# Minibinder design against crossover junction endodeoxyribonuclease

The target was a crossover junction endodeoxyribonuclease, a type of enzyme that cuts four-way DNA junctions.

Target sequence: MTRVLSWDVGYATGGFSVVDFNNEGQLDLLYCENIITKSKGFTDKLVEYSLHFEQLLNKYSPTVFIYEEPIMKGQVGAKLNQVIGVMRCLAKKRNLIEKSYTPTEMKKIVTGNGGADKDDVIAAVQKIFPSRVFEKDENHAADSLGLLWCYTRNCNKL

The starting design, a 66-residue minibinder with two helices: QEPYDFDALSPETQRAVEFKKSFMAANLKRLEEIEENGEGSEEEAAALIEENAALFVGLLDILLSS

In silico complex, binder last:
Amino acid sequence: MTRVLSWDVGYATGGFSVVDFNNEGQLDLLYCENIITKSKGFTDKLVEYSLHFEQLLNKYSPTVFIYEEPIMKGQVGAKLNQVIGVMRCLAKKRNLIEKSYTPTEMKKIVTGNGGADKDDVIAAVQKIFPSRVFEKDENHAADSLGLLWCYTRNCNKL
Amino acid sequence: QEPYDFDALSPETQRAVEFKKSFMAANLKRLEEIEENGEGSEEEAAALIEENAALFVGLLDILLSS
Repeated sequence: MTRVLSWDVGYATGGFSVVDFNNEGQLDLLYCENIITKSKGFTDKLVEYSLHFEQLLNKYSPTVFIYEEPIMKGQVGAKLNQVIGVMRCLAKKRNLIEKSYTPTEMKKIVTGNGGADKDDVIAAVQKIFPSRVFEKDENHAADSLGLLWCYTRNCNKL
Repeated sequence: QEPYDFDALSPETQRAVEFKKSFMAANLKRLEEIEENGEGSEEEAAALIEENAALFVGLLDILLSS
């Protein structure tokens, strides 16, 4: 039994999921939520986000951390790369196994279409996790499960 | 909403928090210049990210131990 925490990268919004995964490919969804920070300013948003991450790590004690590989440039890319750097540092302090996927990789594995839109991803993830009903505004939570699904598919190919 | 109560921190802790935030802000501004203009190196950008990650982890350690 491997416990996996997956993260759809963000600092204003984002998503986390936690799943128990076994060698037989069985998935048990423990946590899946959108995160919306309420603090003002980038640094305080990152503090709020990081405290939530630490709370999830404490509660669930995962051994694997999945995140979205950064591909953006410019001012938005700089902030997202910083956020990823911080979260990876926190994961390293806990000796988590790290794996990343690009948005295109996730979409291709989850929907069969690397150019899928957010509604396509939600619909595909909904089929994989039928007991977790996603609202239209829960795309970050759904994306975090899509990233996690990529990991489970790679592990089952062993 | 504030992610922590700054006013409840000791004066020494308040100064440490402010110092780390000031350094992180300066490094982020430089990183944004590199990403926006393309004039810095990838090595400089990576070093800034690593430095800010370390500063931020230190900030969290302070906040969580308070």

The site lay mainly on two target helices, where the nonpolar L46, V47, L51, V86, C89 and L90 were bordered by polar residues such as D44, Q82 and K93. The binder's second helix covered the nonpolar patch, while its first helix and N-terminal loop met the edges. Every structure and outcome here was computed, and binding was never measured. Each step made replacements in the working design, meaning the best binder up to that point.

Step 1. K21I and L63I together greatly reduced predicted binding, and neither was kept. In the binder's first helix, K21 had rested against target T43 and formed a salt bridge with D44, while L63 in the second helix had touched target V47. The variant could not be placed reliably on the target. Isoleucine cannot pair with aspartate, which offers one explanation, but this step did not separate the two replacements.

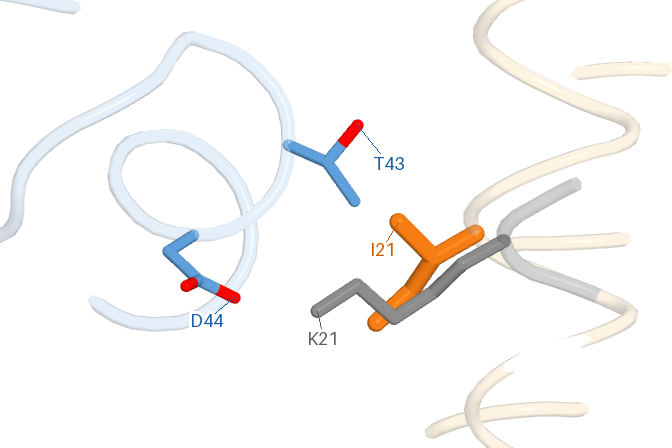
K21I laid onto the earlier pose beside target T43 and D44, with the old side chain gray, the new one orange and target residues blue. In every panel, a dashed line is a polar contact in that particular model; the discussion ignores those that don't recur across predictions.

Step 2. With L63K, the design was less likely to bind, by the model, so leucine stayed. Its nonpolar contact with target V47 gave way to an uncertain binding mode. A charged lysine is probably a poor partner for that valine.

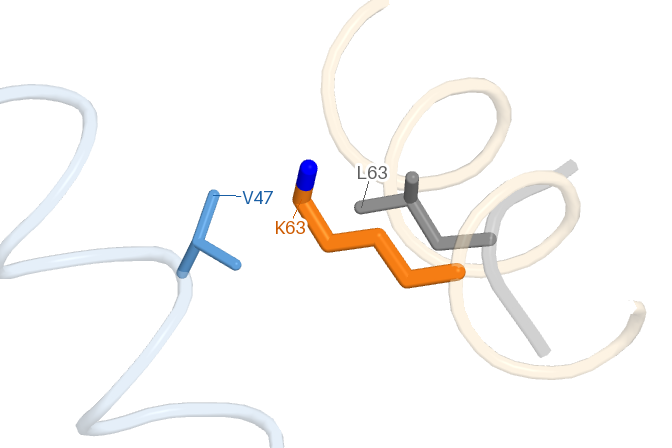
L63K beside target V47.

Step 3. K21L alone was predicted to diminish binding sharply and was dropped. Again no dependable arrangement of the complex emerged. Leucine could in principle pack against target T43, but it has no charge to offer D44, which suggests that the salt bridge helped hold the binder in position.

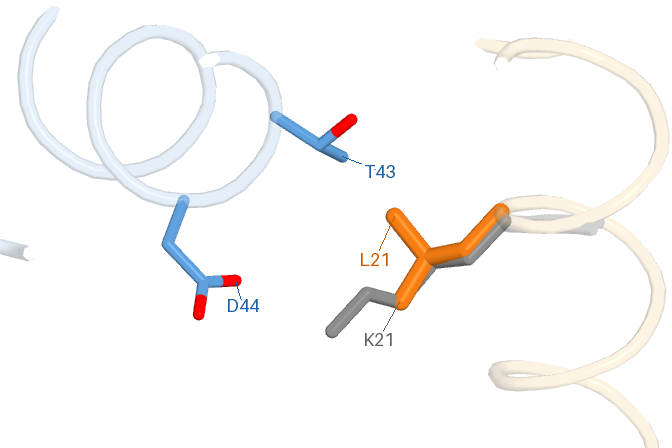
K21L laid onto the earlier pose, with target T43 and D44.

Step 4. L60F improved predicted binding and entered the working design. Leucine at this second-helix position had met target S50, L51 and L90. Phenylalanine kept those neighbours and also reached E54, although binder L64 largely lost touch with target L51. The broader ring appears to have filled the space between the target helices better.

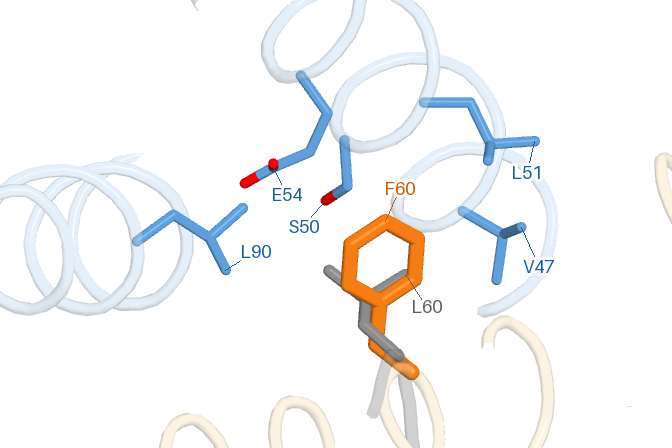
L60F among target V47, S50, L51, E54 and L90.

Step 5. The pair K20L and L64K was predicted to boost binding, and both were carried forward. Binder position 20, in the first helix, had no lasting target contact before or after. Binder L64 had only grazed target L51, whereas K64 formed a salt bridge with target E54. Binder Y4 also gained a hydrogen bond to target D44. The new charge pair is a plausible contributor, but neither replacement was tested alone.

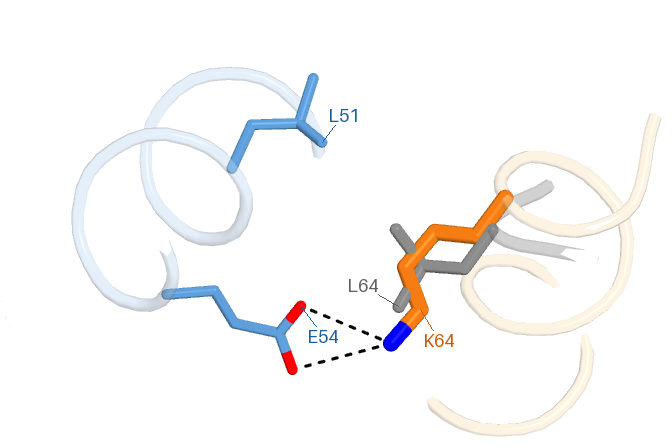
L64K with target L51 and E54.

Step 6. Combining E32N with N52L made the design far less likely to bind, by the model, and both were discarded. In the first helix, E32 had lain against target Q75 and A78; N32 kept to Q75 and hydrogen-bonded to its backbone. In the second helix, L52 still touched target Q82 but lacked the asparagine's hydrogen bond to it. Binder P3, E35 and L63 also lost contact with target E48, G74 and V47, respectively. Depriving Q82 of a polar partner may have been costly, though either replacement could have been responsible.

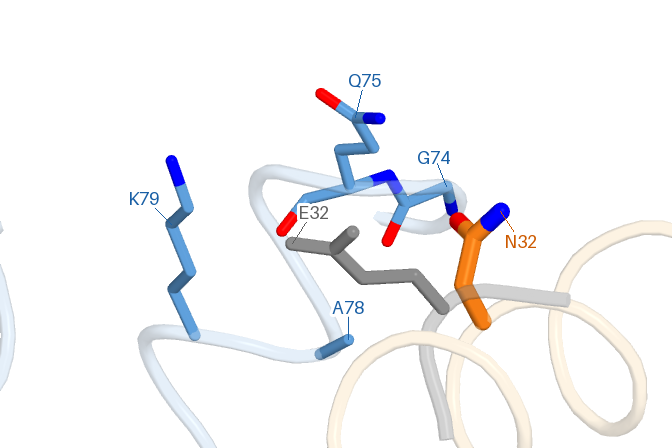
E32N near target G74, Q75, A78 and K79.

Step 7. Predicted binding was strongly reduced by K21A with E36N, both in the first helix, and the pair was set aside. Binder E36 had only brushed target G74 and Q75, while K21 had engaged T43 and D44. The variant's placement was too uncertain to assign contacts. The result agreed with a need for the lysine, without excluding an effect of E36N.

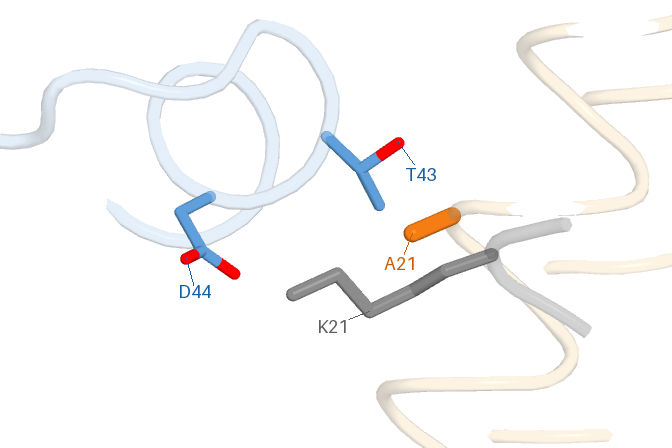
K21A laid onto the earlier pose, next to target T43 and D44.

Step 8. A53I greatly improved predicted binding and joined the working design. By this stage the second-helix alanine touched only target V86, whereas isoleucine spanned Q82, G85 and V86. Glycine has no side chain, so G85 probably leaves a hollow that a larger nonpolar group can fill. Binder I49 also came against target A78. The gain came despite the loss of binder E35's contact with A78 and binder Y4's hydrogen bond to target D44.

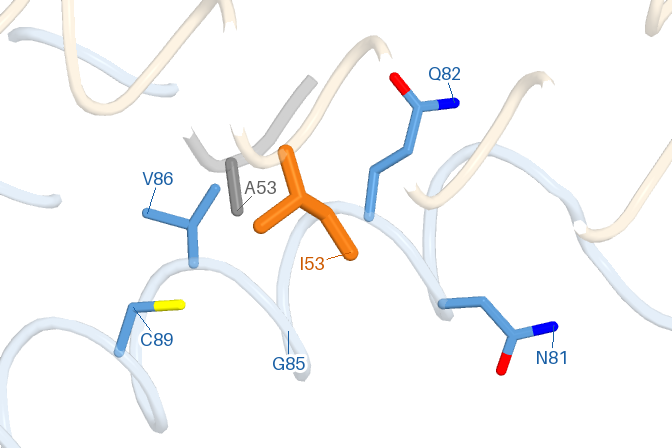
A53I among target N81, Q82, G85, V86 and C89.

Step 9. E2K and S66N, at opposite ends of the binder, left predicted binding essentially unchanged and were not adopted. Position 2 traded a faint contact with target S39 for a salt bridge with D44, and binder Y4 regained its hydrogen bond to that aspartate. Position 66 had no stable contact in either form. Polar contacts from a loop may gain too little to offset the water and flexibility given up.

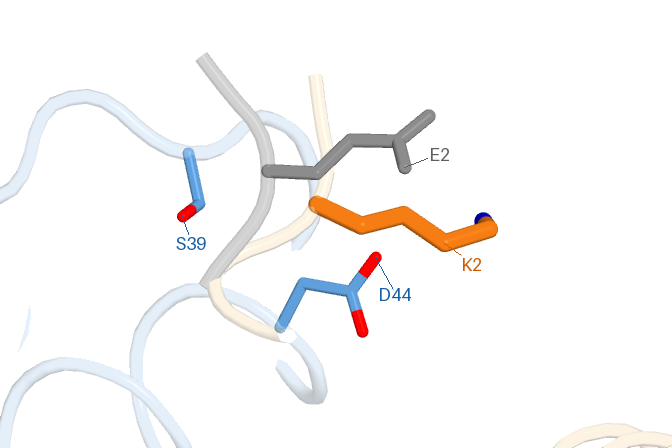
E2K with target S39 and D44.

Step 10. After L28M, the design was about as likely to bind, by the model, and leucine was retained. This first-helix side chain switched from target F42 to K79, and binder F56 picked up target T43. Flexible methionine seems to have exchanged one packing arrangement for another of similar worth.

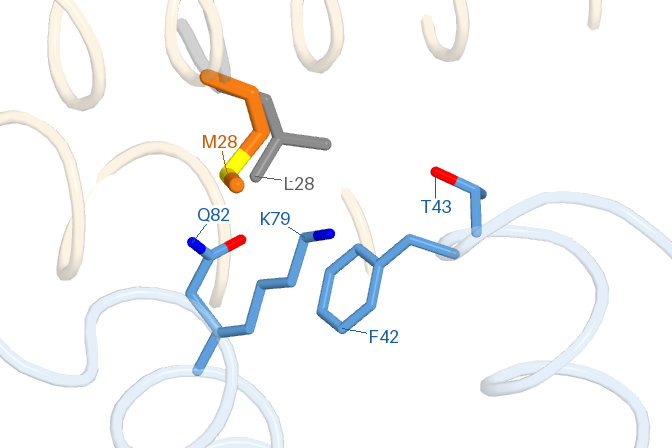
L28M near target F42, T43, K79 and Q82.

Step 11. E2K on its own made no clear difference to predicted binding and was left out. The lysine again gave up glutamate's marginal contact with target S39 and paired with D44, which also hydrogen-bonded to binder Y4. With binder K21 already serving that aspartate, another positive charge may have been redundant.

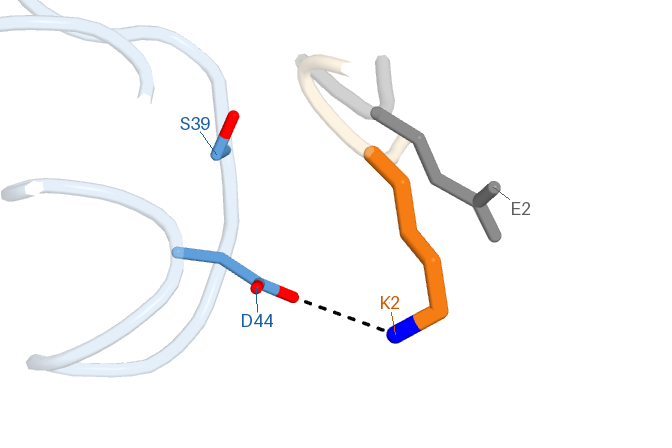
E2K as a single replacement, beside target S39 and D44.

Step 12. I53K was predicted to diminish binding severely, so isoleucine remained. Lysine touched target G85 and C89 but no longer Q82 or V86. Nearby, binder I49 lost target A78 and N81, and binder V57 lost C89. A long, charged side chain in this mostly nonpolar spot probably disturbed the seating of the second helix.

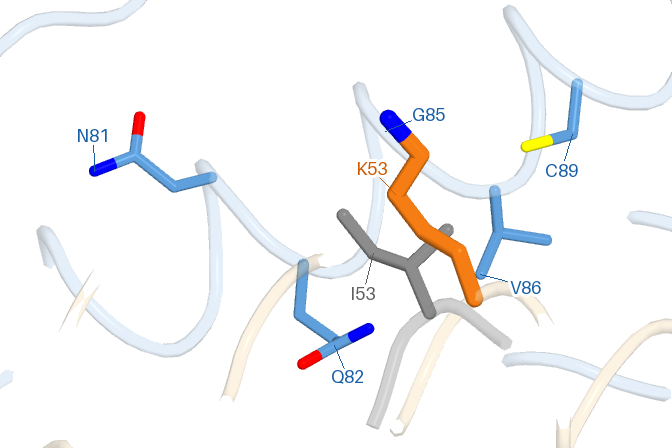
I53K among target N81, Q82, G85, V86 and C89.

Step 13. Predicted binding was about the same with S65A, which was not kept. Neither serine nor alanine made a persistent target contact from this end of the second helix, so the hydroxyl apparently had little role at the interface.

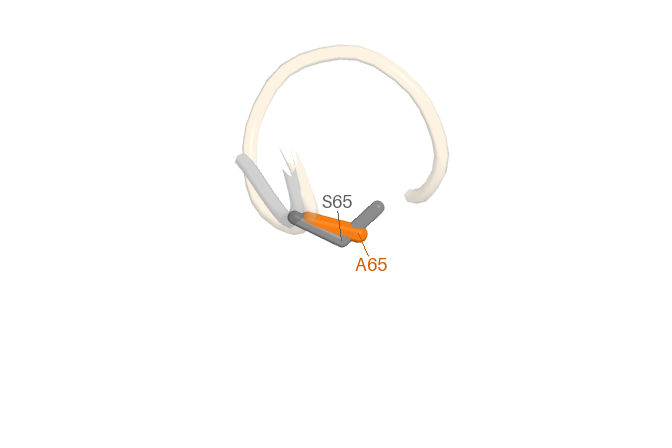
S65A, with no target residue near enough to draw.

Step 14. F56V together with L63M reduced predicted binding by a wide margin, and both were rejected. From the second helix, F56 had covered target L46, V47, S50 and V86, but the smaller valine reached only L46 and V86. M63 did not maintain leucine's contact with target V47. In the binder's loop, P3 came away from target D44, V47 and E48, while Y4 gained L51. Reduced coverage of V47 is a reasonable explanation, and both replacements could have contributed.

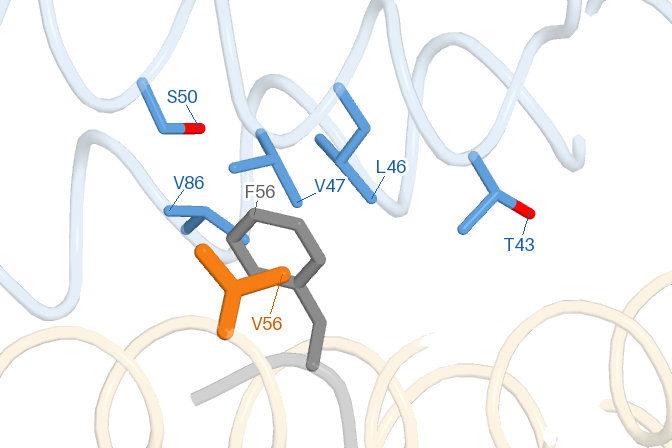
F56V among target T43, L46, V47, S50 and V86.

Step 15. L55I left predicted binding effectively unchanged and was not carried forward. Although next to F56 in the binder's second helix, this position had no regular target contact with either side chain, which probably explains the tolerance.

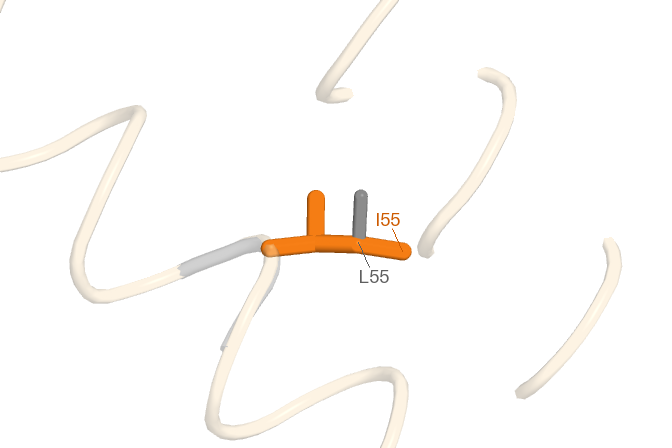
L55I, with no target residue within drawing range.

Step 16. With Q1G, binding was neither clearly more nor less likely, by the model, and glutamine stayed. The binder's first residue had skimmed target K38 and S39, and as glycine it made a backbone hydrogen bond to S39. Binder E35 also gained a hydrogen bond to the backbone of target A78. Such peripheral bonds compete with water and may be worth little.

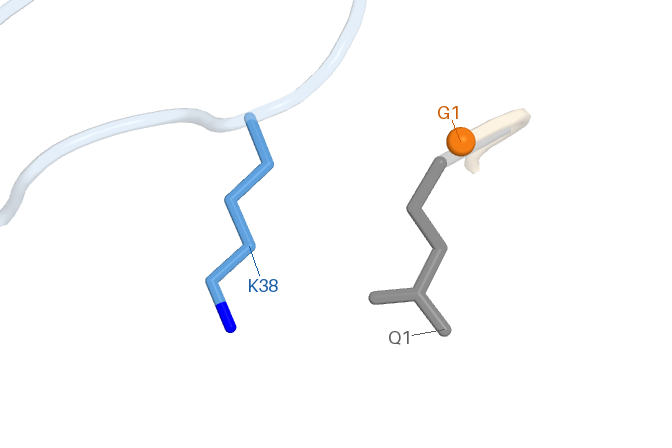
Q1G beside target K38.

Step 17. I53N made the design much less likely to bind, by the model, and was discarded. Asparagine kept contact with target G85 but lost Q82 and V86, and binder I49 again parted from target A78 and N81. Renewed contacts from binder Y4 to target D44 and from binder E35 to target A78 did not compensate. Since asparagine is close to isoleucine in size, nonpolar character and shape seem to matter here.

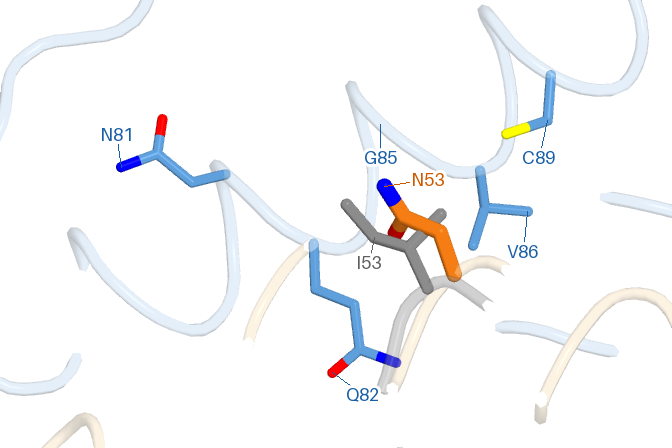
I53N among target N81, Q82, G85, V86 and C89.

Step 18. D61T had no appreciable effect on predicted binding, and the working design stood. The second-helix aspartate had formed a salt bridge with target K93, which threonine scarcely reached. Binder E35 meanwhile gained a hydrogen bond to the backbone of target A78. This charge pair therefore looked dispensable, perhaps because water readily substitutes for it.

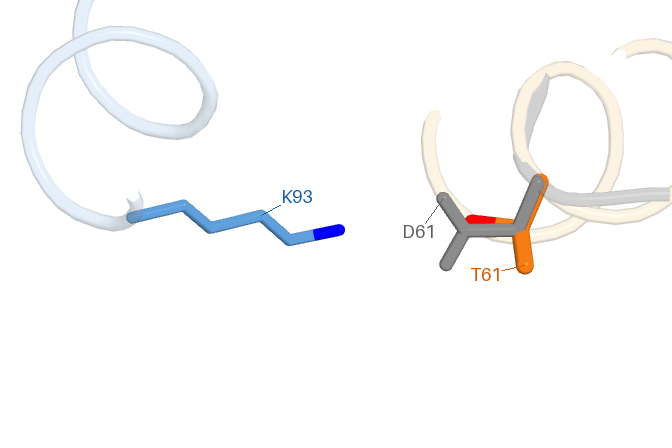
D61T beside target K93.

The best design overall was the one reached in step 8, carrying K20L, A53I, L60F and L64K. Its predicted binding was greatly improved over the start, and its interface was modelled with confidence.

Final sequence: QEPYDFDALSPETQRAVEFLKSFMAANLKRLEEIEENGEGSEEEAAALIEENIALFVGLFDILKSS

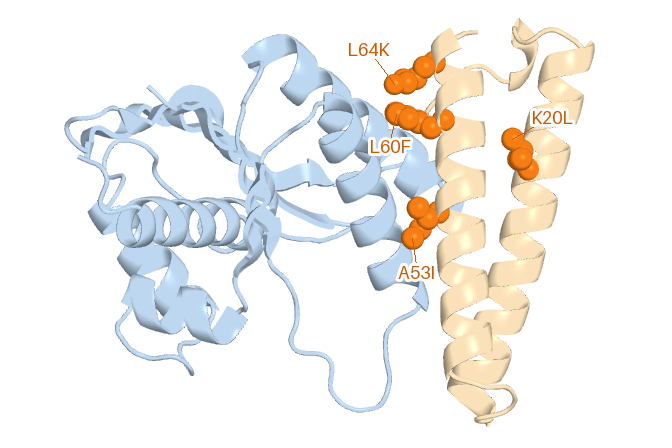
The final complex, with the target pale blue, the binder pale orange and side chains that differ from the start as orange spheres.

The predictions favored a second helix that fills the target's nonpolar patch with substantial hydrophobic side chains: isoleucine at binder position 53 over target Q82, G85 and V86, and phenylalanine at 60 against target S50, L51, E54 and L90. They also supported keeping binder F56 and L63 over target V47, although F56 was changed only as part of a pair.

Among polar contacts, the clearest predicted preference was for binder K21 opposite target D44. Binder N52 at target Q82 and binder K64 at target E54 also belonged to the favored arrangement, on the weaker evidence of paired replacements. The changes tried at binder positions 1, 2, 28, 55, 61, 65 and 66 mattered little, even when a salt bridge was made or broken. The model disfavored a nonpolar residue at 21, lysine or asparagine at 53 and lysine at 63, as well as the combinations E32N with N52L and F56V with L63M.